# Mutating a nanobody against a bacterial DUF2190 protein

The target is a bacterial protein of the DUF2190 family, possibly a single domain of it. The site lies mostly on β-strands, where aliphatic side chains sit alongside polar and charged ones, and it extends into loops near both ends of the chain.

Target sequence: MIDLKNQLDVVQSLAPAARNASANGTGVDTVNYNGVMAVAECGALTDGTHTPVLQESDDNSVFSPVAAGQLVGAFAPLATNTVQRVGYAGTKRYLRLALTVAGATTGAVTSGVIVGGALRKAP

The binder is a 117-residue nanobody that starts as: EVQLVESGGGLVQPGGSLTLSCAASGFTISIHIMAWYRQAPGKKRELVAFIIGDDDEYYMDSVKGRFTISRDNAKNSVYLQMNSLRAEDTAVYYCAAISLSTLGESWGQGTLVTVSS

Structure prediction before any mutation:
């Protein structure tokens, strides 16, 4: 965990794992962040198409994909030893990374985090 | 073993420039969040800039436009180009790395930058 004096917080959503099937990460409470981005990382990729999806929720239970108009940037399929990110422009309290996997036998080693910037400011 | 070694600090006059370097070993910087922090005497350590991936760079407001973070994957190194230096930039500058897979953090020993006329 980084102690950034409330300037940058990095919270796990997709735990690091070898994956050959779709998976959902842990929901992350973003209430204290002014700005939020999602970061997906891929280590070794052997086969399959592994596409991150940022999902949002009001209750940390029912998640829906964030609409493209509420993202800054877009996730593409992951590649070996790469990192991708999208910014979040929506208003939901909870975010998580999900991974859509197709055509994998061996799969890929992947992880994903939610990065929050600055504490909520008082007016 | 993960190591970060900063270099390039020194004494410079206001308006001058310095380039800080951070050489990493034991990991590949392309899959980490790489950051520069600084700590002035009597002050809390503060984030200066960070970089995710090849070109996702972020800066604190007071250095935006003057400082540039960059990386060189072939040398496994991260740089901080500091231009138009001011007395308030005087601090020990630290390189830090956060693993995206483990969230483990590593810190360098720091390099002193002194801006004085």
């Amino acid at each position: 965990m980084i102690d950034l004096k409330n300037q940058l917080d990095v919270v796990q959503s997709l735990a690091p794992a070898a994956r050959n099937a779709s998976a959902n990460g842990t929901g992350v409470d973003t209430v204290n962040y002014n700005g939020v981005m999602a970061v997906a990382e891929c280590g070794a990729l052997t086969d399959g198409t592994h596409t991150p999806v940022l999902q949002e929720s009001d209750d940390n239970s029912v998640f829906s994909p964030v609409a493209a108009g509420q993202l800054v940037g877009a996730f593409a399929p992951l590649a070996t030893n790469t990192v991708q990110r999208v910014g979040y422009a929506g208003t939901k309290r909870y975010l998580r990374l999900a991974l859509t996997v197709a055509g994998a036998t061996t799969g890929a080693v992947t992880s994903g985090v939610i990065v929050g910037g600055a504490l909520r400011k008082a007016p | 073993e993960v190591q970060l070694v900063e270099s390039g600090g020194g004494l410079v006059q206001p308006g001058g420039s310095l380039t800080l370097s951070c050489a990493a070993s034991g990991f590949t910087i392309s899959i980490h969040i790489m950051a520069w922090y600084r700590q002035a005497p009597g002050k809390k350590r503060e984030l200066v800039a960070f970089i995710i991936g090849d070109d996702d760079e972020y800066y604190m407001d007071s250095v935006k436009g003057r400082f540039t973070i960059s990386r060189d994957n072939a040398k496994n190194s991260v740089y901080l180009q500091m231009n138009s230096l001011r007395a308030e930039d005087t601090a020990v500058y630290y390189c830090a790395a956060i693993s995206l897979s483990t969230l483990g953090e590593s810190w360098g020993q720091g390099t002193l930058v002194t801006v004085s006329s």

Numbering runs sequentially along each chain rather than following an antibody scheme. All structures, and every verdict on whether binding improves, weakens or holds, are computed rather than measured.

In the starting model, the binder's CDR1 lies against target Val10, Glu41, Asn81 and Val83. CDR2 covers target Leu8, Met37, Val39 and Arg85, while CDR3 reaches target Val10 through Gln12, Pro16, Val39, Glu41 and Val83. In the framework, binder Tyr37 meets target Leu4, and binder Leu47 makes a backbone hydrogen bond to target Gln7. Each step mutates the baseline, meaning the best binder so far.

## Step 1: Y58D + G104A

Binder Tyr58 in CDR2 rests on target Met37, while Gly104 in CDR3 has no lasting partner. The variant ranks about level with the baseline and is not kept. Neither new residue holds a contact, but the nanobody shifts, bringing its Phe50 onto target Met37 and its Leu47 onto target Leu8, while its Ile31 leaves target Val83. Phe50 may be compensating for the missing tyrosine.

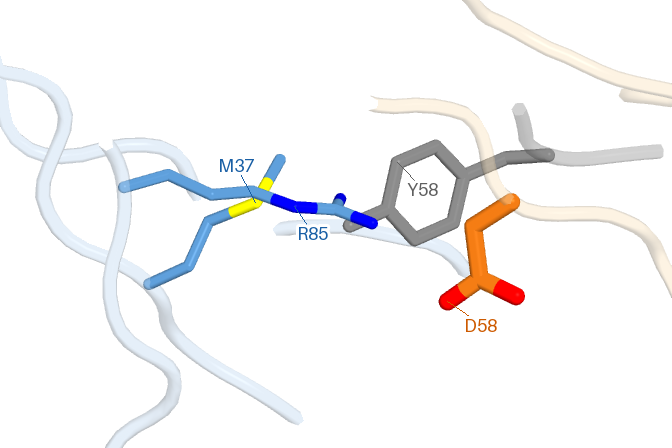
Y58D near target Met37 and Arg85, with the old side chain gray, the new one orange and target residues blue. Throughout, dashed lines are the polar contacts of just the one model drawn; only those that persist from model to model count as bonds in the text.

## Step 2: D56G + Y58K

In CDR2, Asp56 forms a salt bridge with target Arg85, and Tyr58 touches target Met37. Replacing both ranks far worse, and no reliable binding arrangement emerges. Removing an acid and adding a lysine near the arginine is plausibly unfavorable.

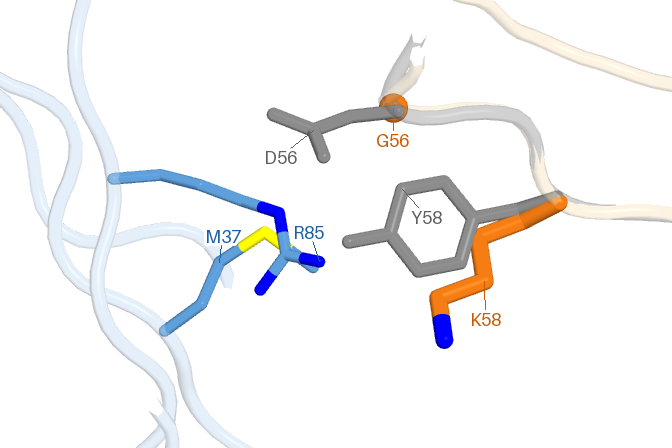
Y58K and D56G superposed on the baseline pose, with target Met37 and Arg85.

## Step 3: S30Y + I52Y + E105K

Binder Ile52 in CDR2 sits against target Met37 and Val39. Ser30 in CDR1 only grazes target Asn81 and Val83, as Glu105 in CDR3 does target Met1 and Ile2. By the score the variant is far inferior, and its placement is uncertain. Tyrosine may be too large for position 52, though the other mutations could contribute.

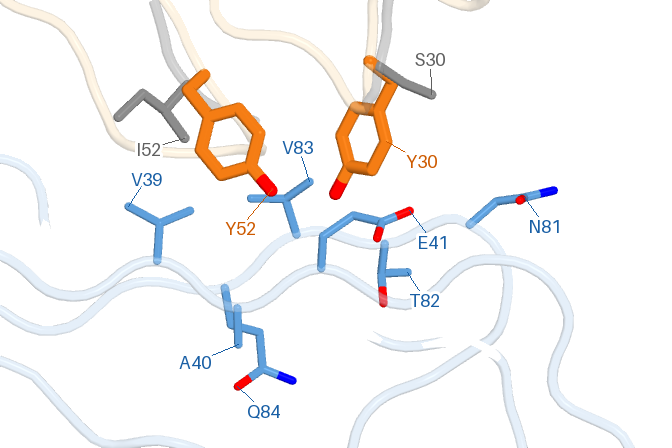
I52Y and S30Y overlaid on the baseline pose, near target Val39, Glu41, Asn81 and Val83.

## Step 4: I31M + I98L + L100I

Ile31 in CDR1 contacts target Glu41, Asn81 and Val83. In CDR3, Leu100 lies on target Val39, Glu41 and Val83, and Ile98 has no steady partner. This combination ranks worse, with no dependable model of the complex. All three residues stay hydrophobic, which suggests that side-chain shape matters.

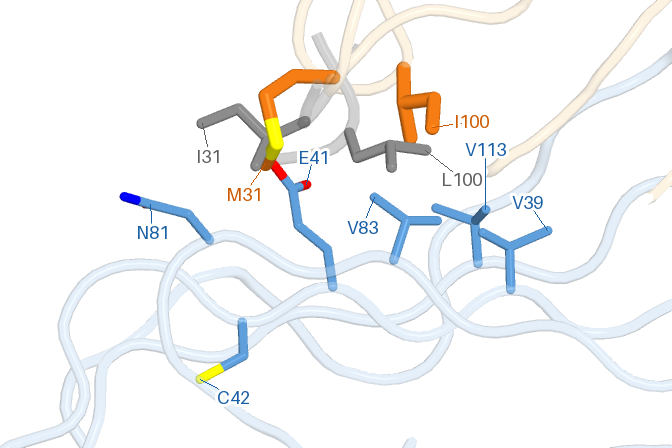
L100I and I31M among target Val39, Glu41, Asn81 and Val83.

## Step 5: S30Y + D56K

Binder Ser30 brushes target Asn81 and Val83, and binder Asp56 pairs with target Arg85. The result is far inferior to the baseline, which remains the starting design. The new contacts cannot be trusted, but turning a salt bridge into two facing positive charges is a likely cost.

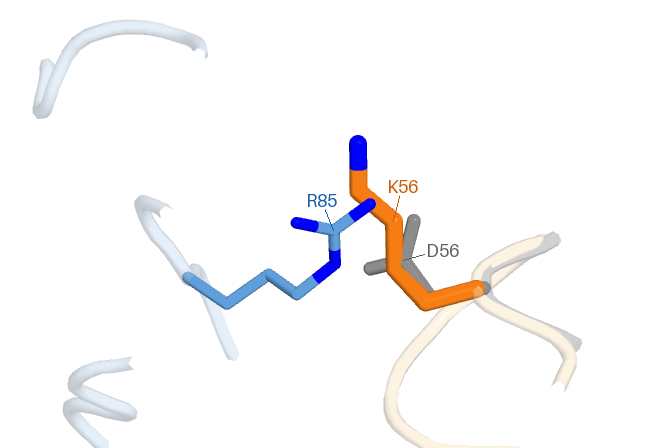
D56K placed on the baseline pose beside target Arg85.

## Step 6: I31F + D56Y + E105F

Aromatics replace three binder residues: Ile31, on target Glu41, Asn81 and Val83; Asp56, paired with target Arg85; and Glu105, skimming target Met1 and Ile2. The variant ranks far better and becomes the baseline.

Phe31 keeps the isoleucine's partners, Tyr56 lies against target Met37 and Arg85, and Phe105 just reaches target Leu8. Binder Phe50 takes over Met37 from binder Tyr58, and framework Arg45 meets target Leu4. The salt bridge at 56 is therefore dispensable in this setting, perhaps because a ring can cover both methionine and arginine. No single mutation can claim the gain.

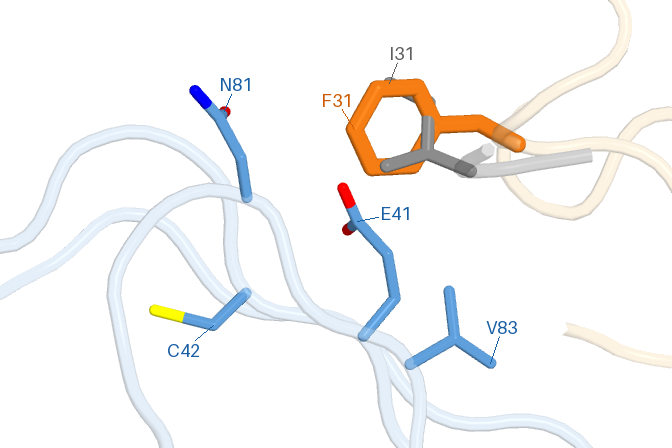
I31F with target Glu41, Cys42, Asn81 and Val83.

## Step 7: I33L + L100F + S101G

Binder Leu100 sits on target Val39, Glu41 and Val83. More lightly, binder Ile33 touches target Leu8, Val10 and Val115, and binder Ser101 touches target Gln12 and Pro16. The mutant ranks far worse and cannot be placed with confidence. Phenylalanine may overfill the leucine's space, and glycine may loosen CDR3.

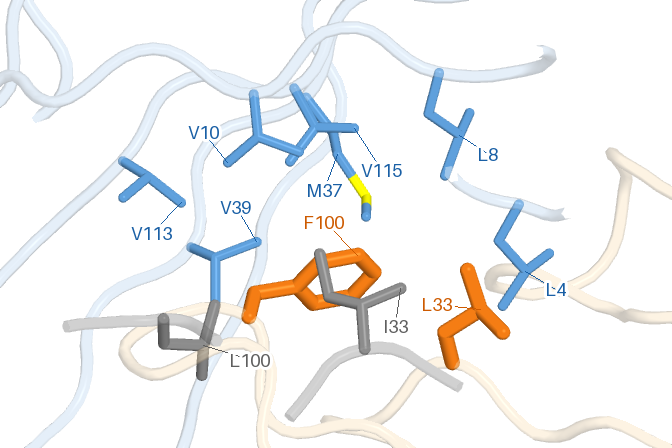
L100F and I33L with target residues including Leu8, Val10, Val39 and Val115.

## Step 8: F50I + I98M

Binder Phe50 spans target Leu8 and Met37, and binder Ile98 now rests on target Val10. Mutating the pair gives a design far inferior by the score, with no well-defined complex. Isoleucine may lack the ring's reach, or flexible methionine may fit the valine less snugly.

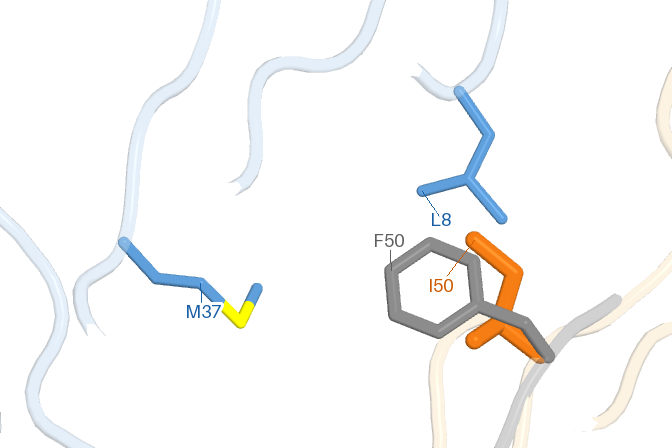
F50I superposed on the baseline pose, with target Leu8 and Met37.

## Step 9: F31R + Y56N

Binder Phe31 covers target Glu41, Asn81 and Val83, while binder Tyr56 covers target Met37 and Arg85. These polar replacements rank far worse and leave the docking unresolved. Arginine could in principle pair with Glu41, but apparently nothing offsets the loss of the rings.

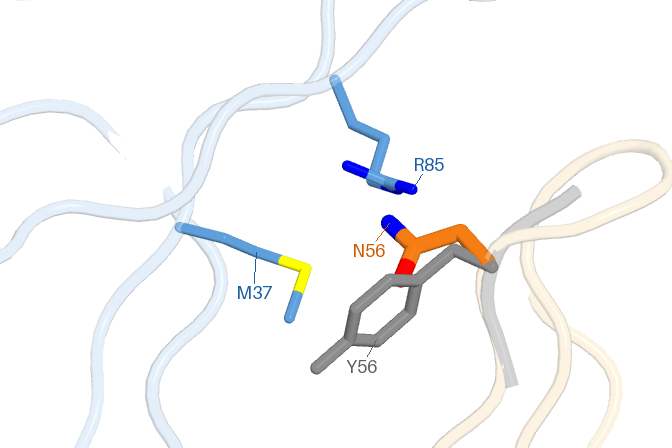
Y56N overlaid on the baseline pose beside target Met37 and Arg85.

## Step 10: Y56W + L100Y

Both binder residues grow: Tyr56 against target Met37 and Arg85, and Leu100 against target Val39, Glu41 and Val83. The baseline is far superior to this variant, which finds no convincing placement. As in step 7, a ring at 100 may crowd the strands, although tryptophan at 56 could also be responsible.

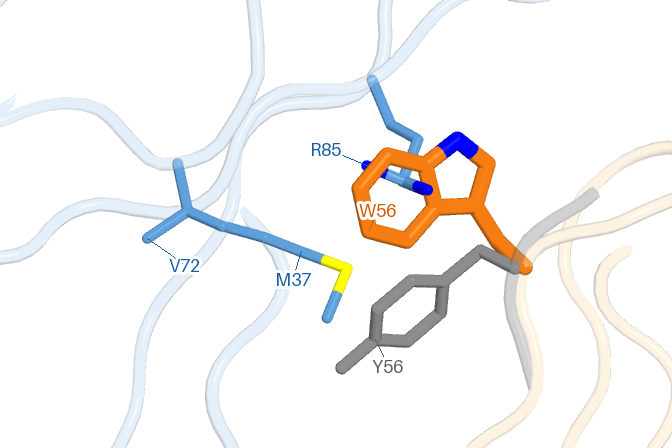
Y56W placed on the baseline pose, with target Met37, Val72 and Arg85.

## Step 11: F31V + I98E + L100N

Binder Phe31 and Leu100 share target Glu41 and Val83, and binder Ile98 contacts target Val10. The triple mutant ranks far worse, and its interface is uncertain. Glutamate and asparagine would probably have to shed water against valines that offer no side-chain hydrogen bonds in return.

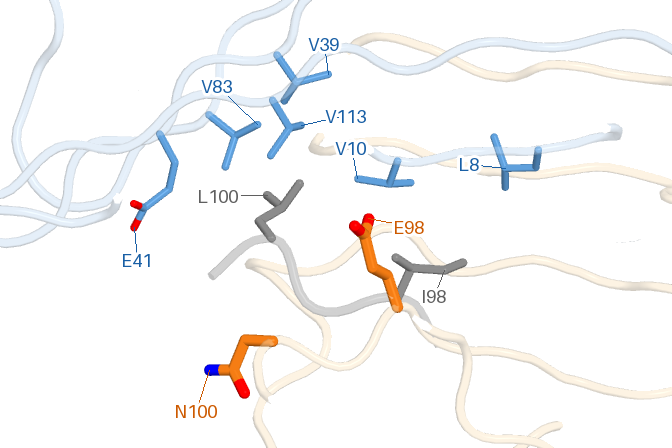
L100N and I98E superposed on the baseline pose, near target Val10, Val39, Glu41 and Val83.

## Step 12: S30I + I52V

Binder Ser30 grazes target Val83, and binder Ile52 lies on target Met37 and Val39. The variant is superior by the score, so both mutations are carried forward. Ile30 only skims target Asn81 and Val83, while Val52 keeps its predecessor's partners and adds target Arg85. Binder Arg45 leaves target Leu4. The smaller valine may let CDR2 settle closer, though its effect is not separated from that of Ile30.

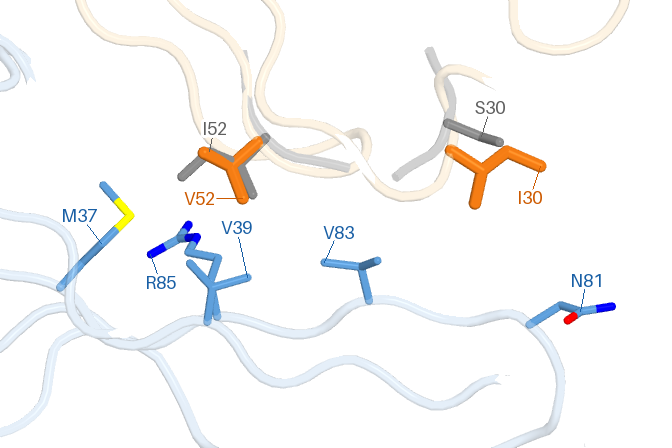
I52V and S30I with target Met37, Val39, Asn81, Val83 and Arg85.

## Step 13: F31N + Y56E

Binder Phe31 still meets target Glu41, Asn81 and Val83, and binder Tyr56 meets target Met37 and Arg85. Exchanging them ranks far worse, with no credible complex. An acid returns to position 56, yet its potential charge pairing seems a poor substitute for the two aromatic surfaces.

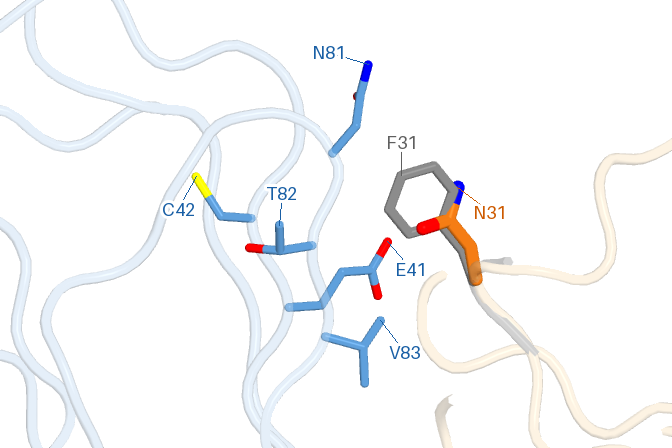
F31N overlaid on the baseline pose, near target Glu41, Asn81 and Val83.

## Step 14: T28N + G104A

Neither Thr28 in CDR1 nor Gly104 in CDR3 has a persistent target contact. This pair ranks better and becomes the baseline. The new residues also stay clear of the target. Elsewhere, binder Phe31 loses target Val83, binder Val52 loses target Val39, and binder Asp55 loses a salt bridge with target Arg85.

The contacts do not explain the gain, although an effect on loop conformation is possible. G104A also appears in the level result of step 1, with a different companion and baseline, so its own contribution is unclear.

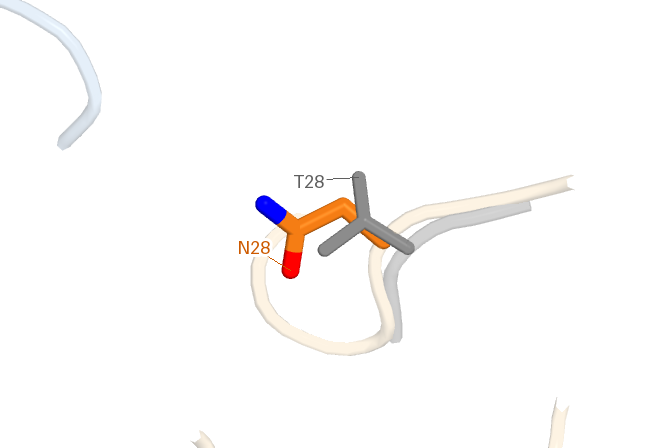
T28N, with no target residue near enough to be drawn.

## Step 15: I30R + Y58S

Binder Ile30 lightly touches target Asn81 and Val83. Binder Tyr58 now hydrogen-bonds to the backbone of target Ala118 and leans on target Leu119. By the score, the mutant is far inferior.

Arg30 contacts Asn81, and the Val52 and Asp55 contacts lost in step 14 return, but Ser58 holds nothing. Losing the tyrosine may cost more than in step 1 because it now engages the target's C-terminal loop. The arginine may also share the blame.

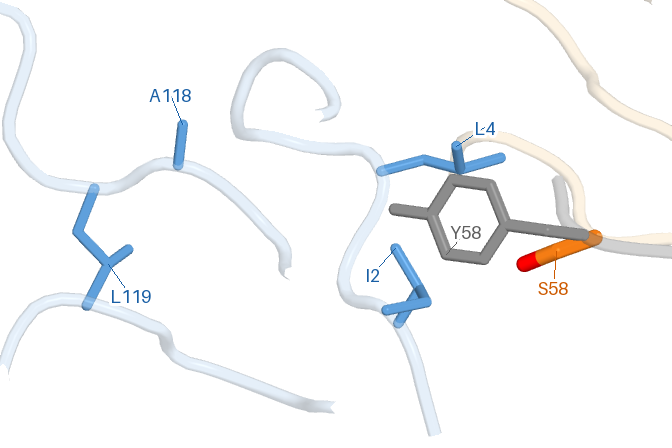
Y58S with target Ile2, Leu4, Ala118 and Leu119.

## Step 16: Y58W + S101M

Binder Tyr58 engages target Ala118 and Leu119, while binder Ser101 brushes target Gln12, Pro16, Glu41 and Ser111. The ranking is essentially unchanged, and the baseline stays. Trp58 keeps Leu119 without the hydrogen bond, and Met101 settles on Pro16 and Glu41. Binder Arg45 and Ile98 gain target Leu4 and Leu8, respectively. The extra packing may roughly balance the lost bond.

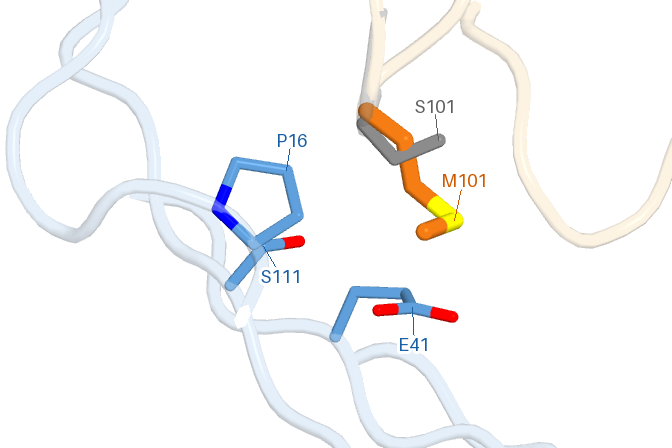
S101M beside target Pro16, Glu41 and Ser111.

## Step 17: F31L + I98W

Binder Phe31 lies against target Glu41 and Asn81, and binder Ile98 against target Val10. The variant ranks far worse, and its orientation is undetermined. Tryptophan may be too bulky over the valine, while leucine lacks the flat face of phenylalanine.

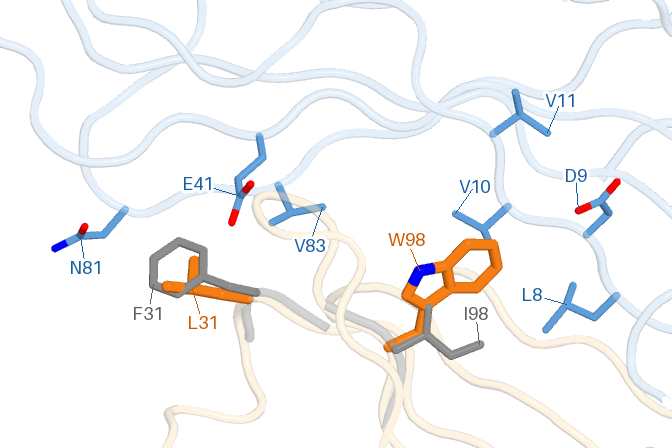
I98W and F31L placed on the baseline pose, near target Leu8, Val10, Glu41 and Asn81.

## Step 18: I33M + Y56F

Binder Ile33 contacts target Val115, and binder Tyr56 now reaches target Pro123 as well as Met37 and Arg85. The outcome is far inferior by the score, with no trustworthy interface to inspect. Either the tyrosine hydroxyl or the branched shape at 33 may matter, and this pairing cannot distinguish them.

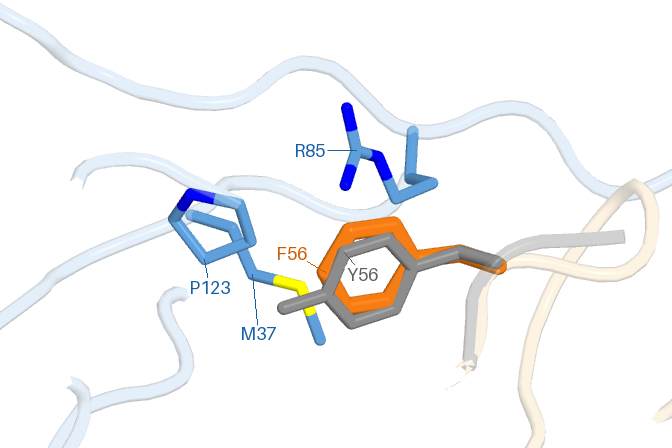
Y56F superposed on the baseline pose, with target Met37, Arg85 and Pro123.

## Step 19: F31S + S101R + F105L

Binder Phe31 rests on target Glu41 and Asn81, binder Ser101 grazes that same glutamate and its surroundings, and binder Phe105 has no lasting contact. The variant ranks far worse.

Arg101 forms a salt bridge with Glu41 and Leu105 reaches target Leu4, but Ser31 scarcely meets the target. The nanobody shifts, its Phe50 and Tyr58 both leave target Leu119, and the hydrogen bond to target Ala118 disappears. The new charge pair apparently cannot repay those losses.

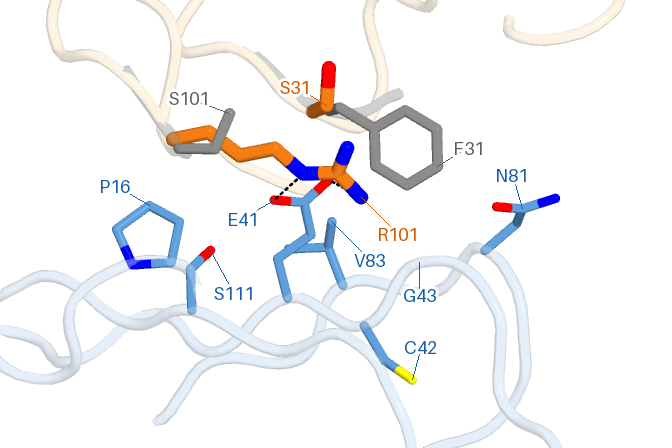
S101R and F31S with target residues including Pro16, Glu41, Asn81 and Ser111.

## The resulting design

The best design is the baseline from step 14, carrying T28N + S30I + I31F + I52V + D56Y + G104A + E105F. It ranks far better than the start, and its interface is predicted with confidence.

Final sequence: EVQLVESGGGLVQPGGSLTLSCAASGFNIIFHIMAWYRQAPGKKRELVAFIVGDDYEYYMDSVKGRFTISRDNAKNSVYLQMNSLRAEDTAVYYCAAISLSTLAFSWGQGTLVTVSS

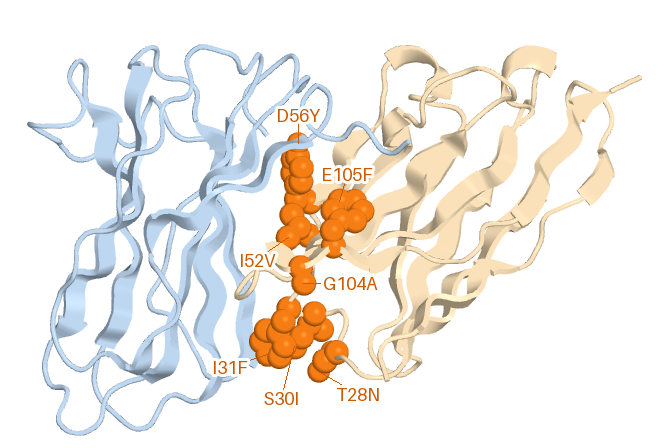
The whole final complex, with the target pale blue, the binder pale orange and side chains that differ from the start as orange spheres.

## What this target wants from a binder

The predictions favor aromatic rings in CDR1 and CDR2. Binder Phe31 lies on target Glu41 and Asn81, binder Phe50 on target Leu8, Met37 and Leu119, and binder Tyr56 on target Met37, Arg85 and Pro123. Binder Tyr58 holds target Ala118 and Leu119, and tryptophan is tolerated there alongside S101M.

Over the target's valines, they favor medium-sized, branched aliphatics: binder Ile33 on Val115, Ile98 and Leu103 on Val10, and Leu100 on Val39 and Val83. The best design also has a compact valine at binder position 52, and framework Arg45 and Leu47 make backbone hydrogen bonds to target Gln7.

The predictions disfavor variants that put rings at binder positions 52, 98 or 100, polar groups over the valines, or other residues in place of Phe31, Phe50 and Tyr56. Because the mutations always come in groups, these preferences are inferences from combinations. Although target Glu41 and Arg85 invite charge pairing, every variant that offers them an opposite charge at the expense of the ring at 31 or 56 is predicted to bind less well.